# A nanobody against the loops of a Bacteroides family 43 glycosyl hydrolase

This site on a Bacteroides family 43 glycosyl hydrolase poses a mixed chemical problem. Built mostly from loops, it sets greasy side chains among charged ones and exposed backbone, so a binder must cover nonpolar surface without stranding polar groups. Every structure and binding outcome here was computed rather than measured.

Target sequence: MTSNGPRGWWNDIDPTALIDDNGQAWLCWGNGTCFLAKLKPNLIEIDGDIQVVDLPRYVEGPWLHKHGDLYYLTYASLGEGREAISYATAPSMEGPWTPRGELTGMAENSFTIHPGIIEFQGKWYLFYHNATLTLDGHPGAIGRRTVCVDELHYNPDGTMQTVVQTKQGVSE

Starting nanobody: QVQLQESGGGLVQAGGSLRLSCAASGSISSRNFRTWYRQAPGKQREWVATMFSAGLIAYASSVEGRFTLSRDNAKNTVYLQMNSLKPEDTAVYYCNLLDPNGEYWGQGTQVTVSS

The predicted pose of the binder on its target:
Amino acid sequence: MTSNGPRGWWNDIDPTALIDDNGQAWLCWGNGTCFLAKLKPNLIEIDGDIQVVDLPRYVEGPWLHKHGDLYYLTYASLGEGREAISYATAPSMEGPWTPRGELTGMAENSFTIHPGIIEFQGKWYLFYHNATLTLDGHPGAIGRRTVCVDELHYNPDGTMQTVVQTKQGVSE
Amino acid sequence: QVQLQESGGGLVQAGGSLRLSCAASGSISSRNFRTWYRQAPGKQREWVATMFSAGLIAYASSVEGRFTLSRDNAKNTVYLQMNSLKPEDTAVYYCNLLDPNGEYWGQGTQVTVSS
């Protein structure tokens, strides 16, 4: 992979990727604007047009996953003074993307919130970490990095059940 | 080390306008969120508006269309232009700055809207 083309996008934009049921790889990225594109089979080059996904209150940190018959785009969204997590669903990566509202409210102790969603041993988990902890990598900074993990549950219609964080939020 | 200074509050007739300023000083990350909150006597503090790092702005529904948040990066200052003011906008207005290093608050500025 050359560092000049795809690296410029990867290094600055927090990308996520997914291979759909047809074997098509997709890349999603962007701060302020959510971009979505197909990748060529070499997984280095954009294939065709770059789309803008129109998501309510989108800020950053997109995450792609599939559960059941739906594809999910989860993202950091505009909250009250801080970011929250919201998502949309689609029957295919081609769309249409249907907004589903907030998955979680704001994390009390985080500057930003970047979601990750994975399945492990038949259960689904929401991971999120404090970008403040990543930025605290100053020499002499104490290890305040905390990954928060909550189990995710799905309703019969494919929506995700709202995750309620504790009053303490993420660990210090 | 980061300090915030509000100004521009005062007494105004209903239907009038005020512009609040929040000047920031000290070592501030280029990635920061700038927020106004307000608190009326005996009430809980209420979120008013936030400017996020990329310039995205969110407003509380009670002020949307009447208040405008803007920024002067050269002065490290955010402004809240408050138009069509109502008696229920009466409150102490606090500015807030959130960046990777911490959360910082101003001392507050009183806005009083008379009928």
């Amino acid at each position: 992979m050359t560092s000049n083309g795809p690296r410029g996008w990867w290094n600055d934009i927090d990308p996520t990727a997914l291979i759909d049921d047809n074997g098509q790889a997709w890349l999603c990225w962007g701060n302020g604007t959510c971009f979505l594109a197909k990748l060529k089979p070499n997984l280095i080059e954009i294939d065709g047009d770059i789309q803008v996904v129109d998501l309510p209150r989108y800020v950053e940190g997109p995450w792609l996953h599939k559960h059941g018959d739906l594809y999910y785009l989860t993202y950091a969204s505009l909250g009250e003074g801080r970011e929250a997590i919201s998502y949309a669903t689609a029957p295919s990566m081609e769309g249409p993307w249907t907004p589903r509202g907030e998955l979680t409210g704001m994390a009390e102790n985080s500057f930003t919130i970047h979601p990750g969603i994975i399945e492990f041993q038949g259960k689904w988990y929401l991971f999120y970490h404090n970008a403040t902890l990543t930025l605290d990598g100053h020499p002499g900074a104490i290890g305040r990095r905390t990954v928060c993990v909550d189990e995710l549950h799905y309703n019969p219609d494919g929506t995700m059940q709202t995750v309620v964080q504790t009053k303490q939020g993420v660990s210090e | 080390q980061v300090q915030l200074q509000e100004s521009g509050g005062g007494l105004v007739q209903a239907g009038g306008s005020l512009r609040l300023s929040c000047a920031a000083s000290g070592s501030i990350s280029s990635r920061n969120f700038r927020t106004w909150y307000r608190q009326a006597p005996g009430k809980q503090r209420e979120w008013v508006a936030t400017m996020f790092s990329a310039g995205l702005i969110a407003y509380a529904s009670s002020v949307e269309g009447r208040f405008t948040l803007s920024r002067d990066n050269a002065k490290n200052t955010v402004y809240l232009q408050m138009n069509s003011l109502k008696p229920e906008d009466t409150a102490v207005y606090y500015c807030n700055l959130l960046d990777p290093n911490g959360e910082y608050w101003g001392q507050g500025t009183q806005v009083t809207v008379s009928s």

Numbering runs sequentially along each chain and follows no antibody scheme. Every substitution was made in the binder, and each variant was compared with the parent, the best design up to that point.

## The loops around target Gly81, Arg82 and Phe111

The binder was altered by Thr50 to Gly, Ala58 to Gln and Leu98 to Val. Its predicted grip was thereby greatly loosened, and no reliable pose emerged. Thr50 had hydrogen-bonded to the backbone of target Gly81, Ala58 had rested on target Leu78, and Leu98 had covered target Arg82 and Phe111. Any of these substitutions could have been responsible.

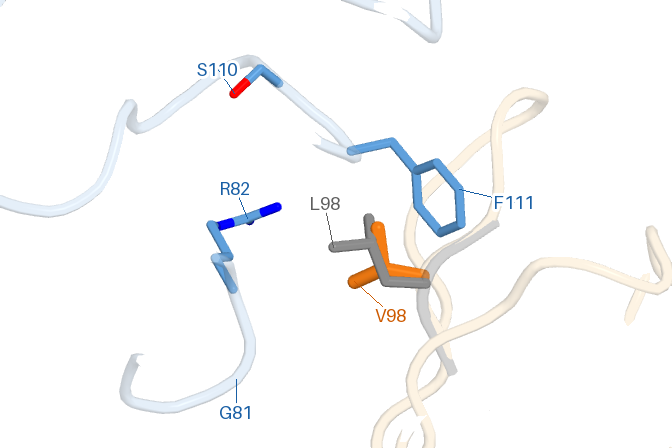
Leu98 to Val, laid onto the parent's pose near target Arg82 and Phe111, with the old side chain gray, the new one orange and target residues blue. Only one of the repeated predictions is pictured each time, with dashes for its possible hydrogen bonds; the description keeps to bonds found in a majority of the models.

Asn32 to Asp, Ser53 to Val and Leu98 to Ile were together expected to leave binding about as it was. Ile98 kept both of leucine's partners, while positions 32 and 53 only grazed the target. Binder Leu56 slipped off target Leu78 without evident cost.

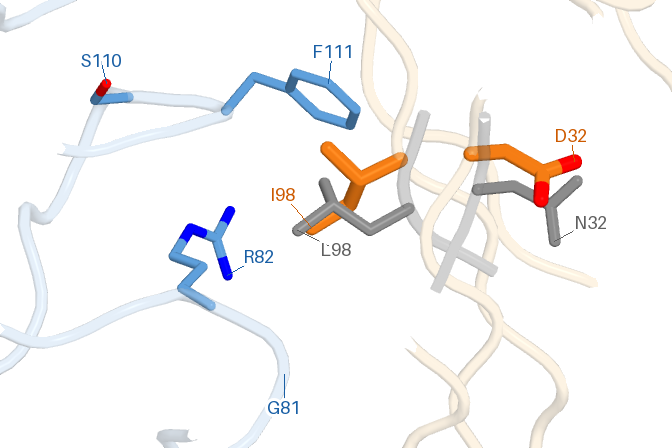
Leu98 to Ile and Asn32 to Asp, with target Gly81, Arg82 and Phe111.

With Asn32 to Ala and Phe52 to Tyr, the modelled binder held the target less firmly. The pose shifted: Tyr52 hydrogen-bonded to the backbone of target Gly79 and Arg82, but binder Leu56, Leu98 and Pro100 lost contact with target Val59, Arg82 and Phe111, respectively. The new hydrogen bonds may not have repaid that lost packing.

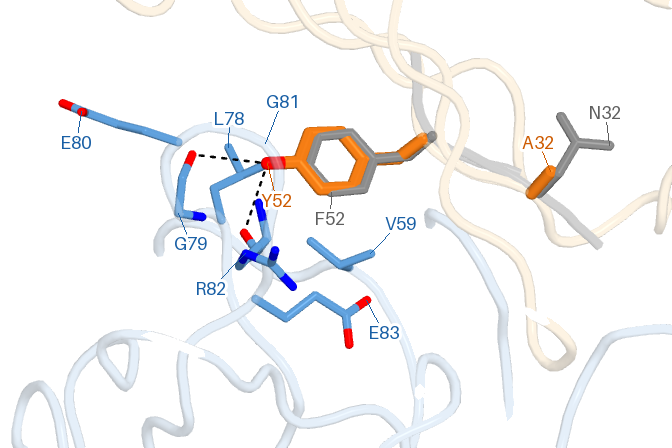
Phe52 to Tyr and Asn32 to Ala near target Leu78, Gly79 and Arg82, with the old binder laid onto the new pose.

As for Leu98 to Trp and Pro100 to Ser, the binder ended up with predicted binding about as good as before. The larger ring at this CDR3 position reached target Asn109 and Ile142 as well as Arg82 and Phe111. However, Ser100 only brushed the surface and binder Phe52 left target Leu78 and Arg82, so gains and losses perhaps cancelled.

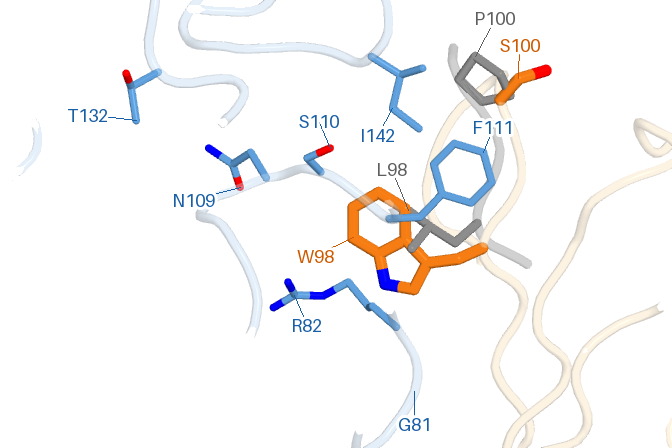
Leu98 to Trp and Pro100 to Ser, with target Arg82, Asn109, Phe111 and Ile142.

## The aromatic side chains of CDR1 and CDR2

The variant with Phe33 to Pro, Phe52 to Leu and Asp99 to Tyr was predicted to be a far weaker binder than the parent, and had no dependable pose. Phe33 had lain against target Arg82, Glu83 and Phe111, and Phe52 against target Leu78, Gly79 and Arg82. Removing both rings plausibly hollowed out the interface, although Tyr99 may have contributed.

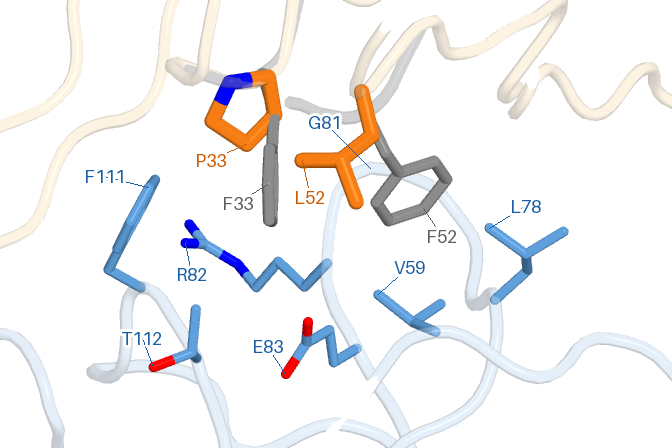
Phe52 to Leu and Phe33 to Pro, laid onto the parent's pose near target Leu78, Arg82 and Phe111.

Phe33 to Tyr and Phe52 to Tyr tightened the predicted grip, and this variant became the parent. In a shifted pose, Tyr33 hydrogen-bonded to target Glu83 and lay against Leu78 and Phe111. Tyr52 hydrogen-bonded to target Asn31 and packed against it and Val59. Tyrosine can suit such mixed surfaces because it pairs a ring with a hydroxyl. Tyr52 had found different partners in the earlier, weaker variant, so its value probably depended on its surroundings.

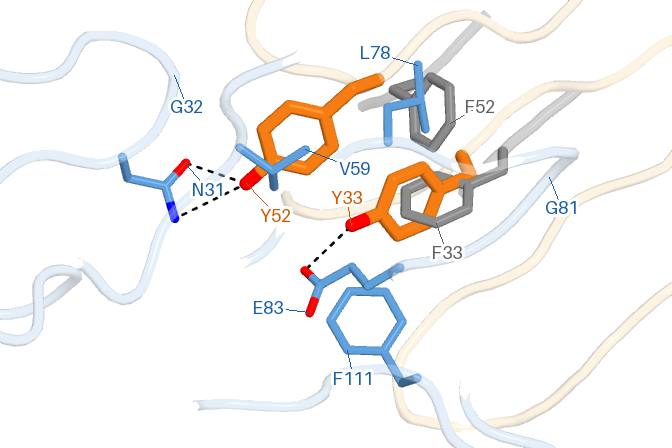
Phe33 to Tyr and Phe52 to Tyr, with target Asn31, Val59, Leu78, Glu83 and Phe111.

## The rim and the patch around target Val59

Tyr59 to Gly and Gly102 to Asp were expected to leave binding essentially unchanged. Position 59 skimmed target Arg57 with or without its ring, and Asp102 gave up only a faint touch on target Thr134.

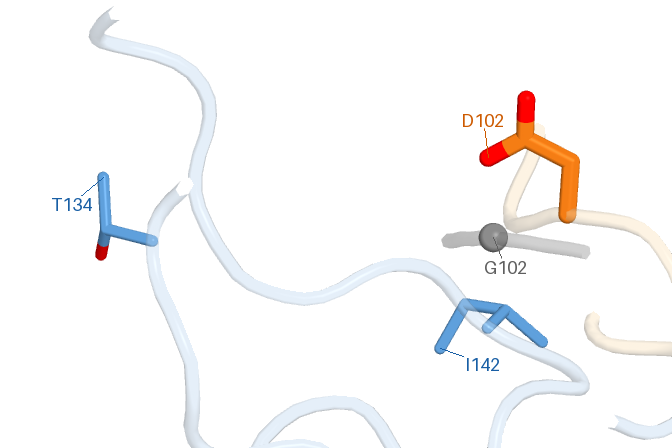
Gly102 to Asp, with target Thr134 and Ile142.

With Tyr52 to Lys and Leu56 to Ser, the binder held the target less firmly in the prediction. Lys52 formed salt bridges with target Glu60 and Glu83 but lost the hydrogen bond to Asn31, while Ser56 gave up leucine's packing against target Arg57 and Leu78. Charged groups pay heavily to shed water, which may be why the salt bridges did not compensate.

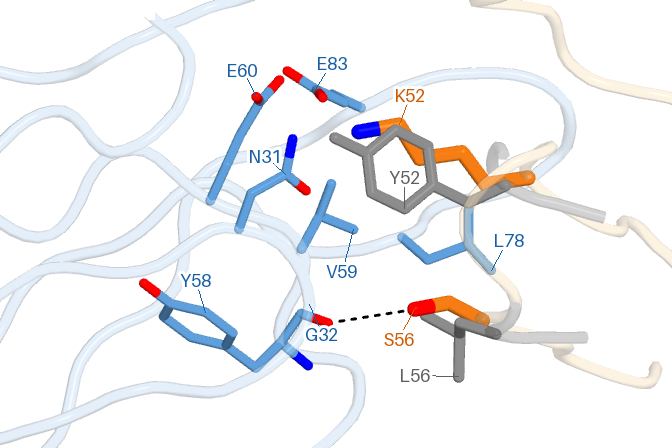
Tyr52 to Lys and Leu56 to Ser, with target Asn31, Glu60, Leu78 and Glu83.

As for Tyr52 to His and Pro100 to Ser, predicted binding ended up about the same. His52 lost the bond to target Asn31 and only brushed Val59 and Leu78, while Ser100 stayed against target Phe111. A new salt bridge between binder Arg31 and target Glu83 may have offset the loss.

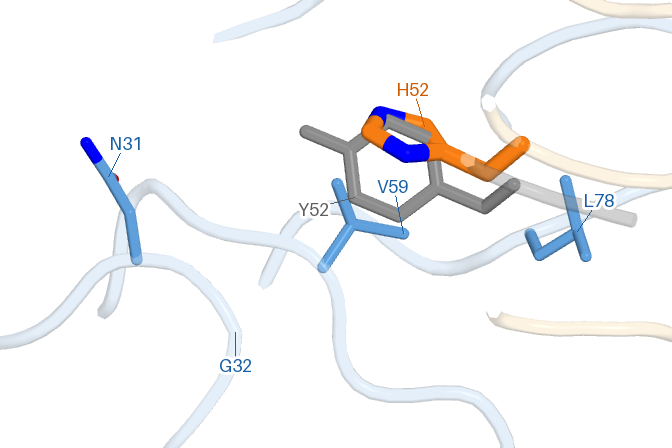
Tyr52 to His, with target Asn31, Val59 and Leu78.

The variant with Tyr59 to Arg and Tyr104 to Trp was much like the parent in computed binding. Arg59 merely grazed target Arg57, and neither ring at 104 made lasting contact.

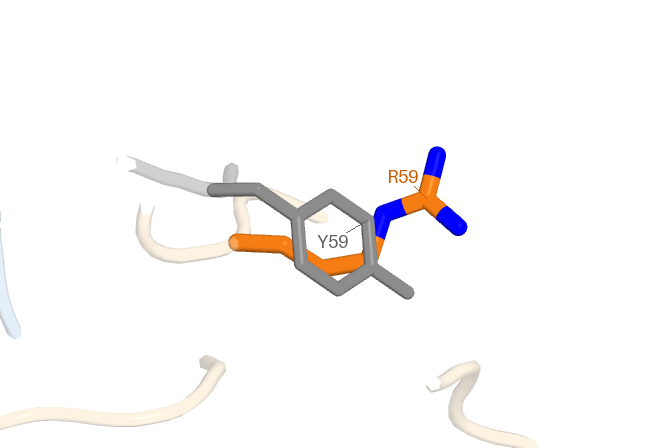
Tyr59 to Arg, with no target residue close enough to be drawn.

The binder was next altered by Pro100 to Met and Tyr104 to Lys, which kept its predicted grip roughly as it was. Methionine took over proline's contact with target Phe111, and position 104 again stayed clear of the target.

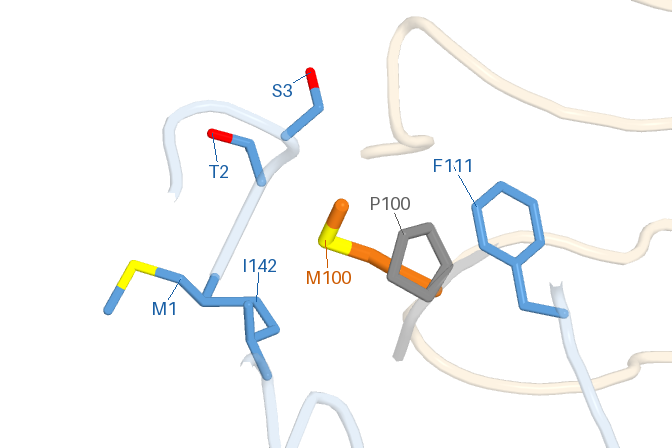
Pro100 to Met, with target Phe111 and Ile142.

## The surface around target Leu78 and Gly81

Ser29 to Pro, Tyr33 back to Phe and Leu56 to Val were expected to improve binding, and this variant became the parent. Phe33 gave up the hydrogen bond to target Glu83 but added packing against Gly81 and Arg82, suggesting that the hydroxyl was dispensable. Val56 kept target Arg57 and Leu78 as partners. Pro29 made no steady contact, though it might have stiffened CDR1. No single substitution could be credited.

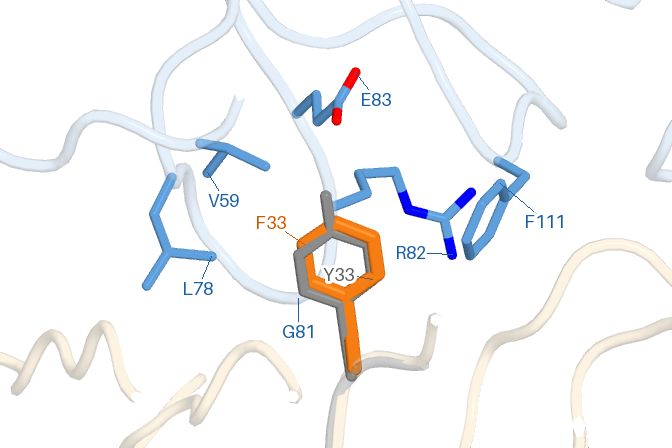
Tyr33 to Phe, with target Leu78, Gly81, Arg82, Glu83 and Phe111.

With Tyr52 to Leu, Val56 to Ile and Tyr59 to Thr, the modelled binder held on less firmly. Leu52 still met target Val59 but could not reproduce the hydrogen bond to Asn31, and Ile56 lost target Arg57. Position 59 remained marginal, so the losses at 52 and 56 seemed the likelier causes.

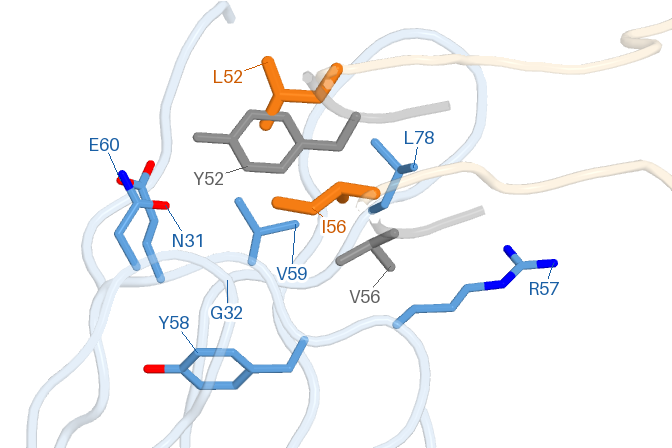
Val56 to Ile and Tyr52 to Leu, with target Asn31, Arg57, Val59 and Leu78.

As for Thr35 to Val and Ile57 to Gly, the binder ended up with far worse predicted binding. Both positions kept their contacts, with target Gly81 and, faintly, Leu78, but binder Phe33 came away from target Gly81 and Arg82. The contacts hardly explained so large a drop; a more flexible CDR2 was one possibility.

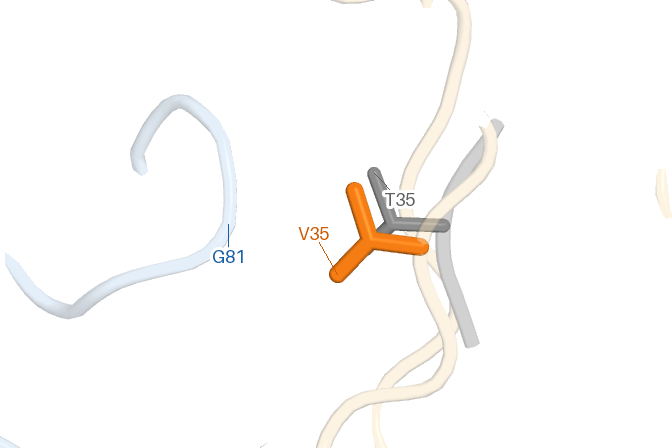
Thr35 to Val, with target Gly81.

The variant with Tyr52 to Ile and Asp99 to Glu was a far weaker predicted binder than the parent. Ile52 lay against target Val59 and Leu78 but abandoned Asn31, and binder Thr35 left target Gly81. Position 99 touched the target only lightly, so any role for it may have been in shaping CDR3.

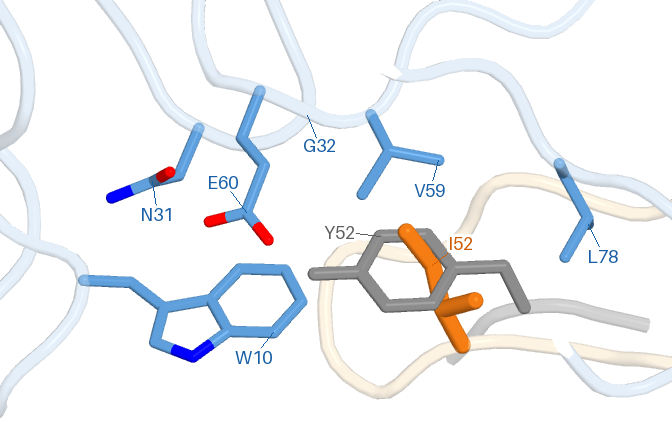
Tyr52 to Ile, with target Asn31, Val59 and Leu78.

Thr50 to Ser, Tyr52 to Ile and Asp99 to Trp greatly loosened the predicted grip. Ser50 kept the hydrogen bond to the backbone of target Gly81 but no longer packed against that residue. Ile52 again missed target Asn31, and Trp99 only skimmed target Phe111 and Ile142.

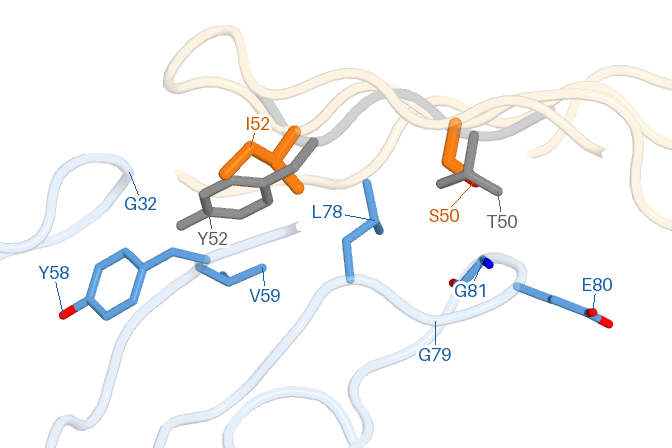
Thr50 to Ser and Tyr52 to Ile, with target Val59, Leu78 and Gly81.

## What this target wants

The best design carried Ser29 to Pro, Phe52 to Tyr and Leu56 to Val. It was predicted to bind far better than the starting nanobody, although its modelled interface was only moderately certain.

Final sequence: QVQLQESGGGLVQAGGSLRLSCAASGSIPSRNFRTWYRQAPGKQREWVATMYSAGVIAYASSVEGRFTLSRDNAKNTVYLQMNSLKPEDTAVYYCNLLDPNGEYWGQGTQVTVSS

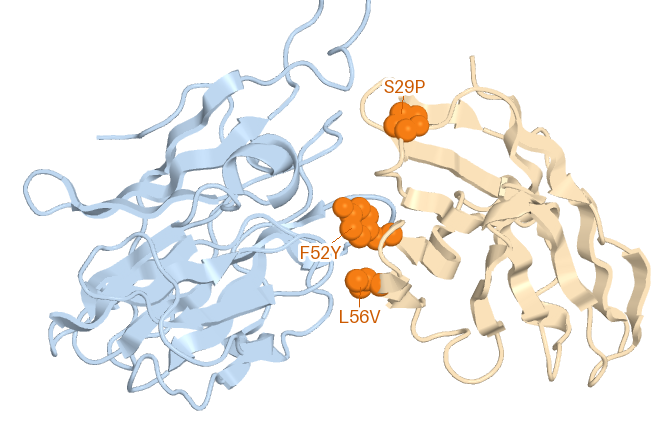
The whole final complex, target pale blue and binder pale orange, with side chains that differ from the start as orange spheres.

The predictions favored aromatic rings at binder positions 33 and 52: Phe33 spread over target Leu78, Gly81, Arg82, Glu83 and Phe111, and Tyr52 reaching target Asn31 and Val59. Histidine was tolerated at 52, whereas every variant with Leu, Ile or Lys there fared worse. They also favored Thr35 and Thr50 against target Gly81, and nonpolar Val56 and Ala58 against target Arg57 and Leu78. Position 98 accepted Leu, Ile or Trp over target Arg82 and Phe111.

Around this core, binder Trp47 rested on target Glu80, while binder Arg31 and Glu103 formed salt bridges with target Glu60 and Arg82, respectively; none was varied. Binder positions 59, 100, 102 and 104 were forgiving. The predictions argued against trading packing for charge, shrinking Thr50, placing glycine at 57 or replacing Asp99, though each of these changes was tried only alongside others.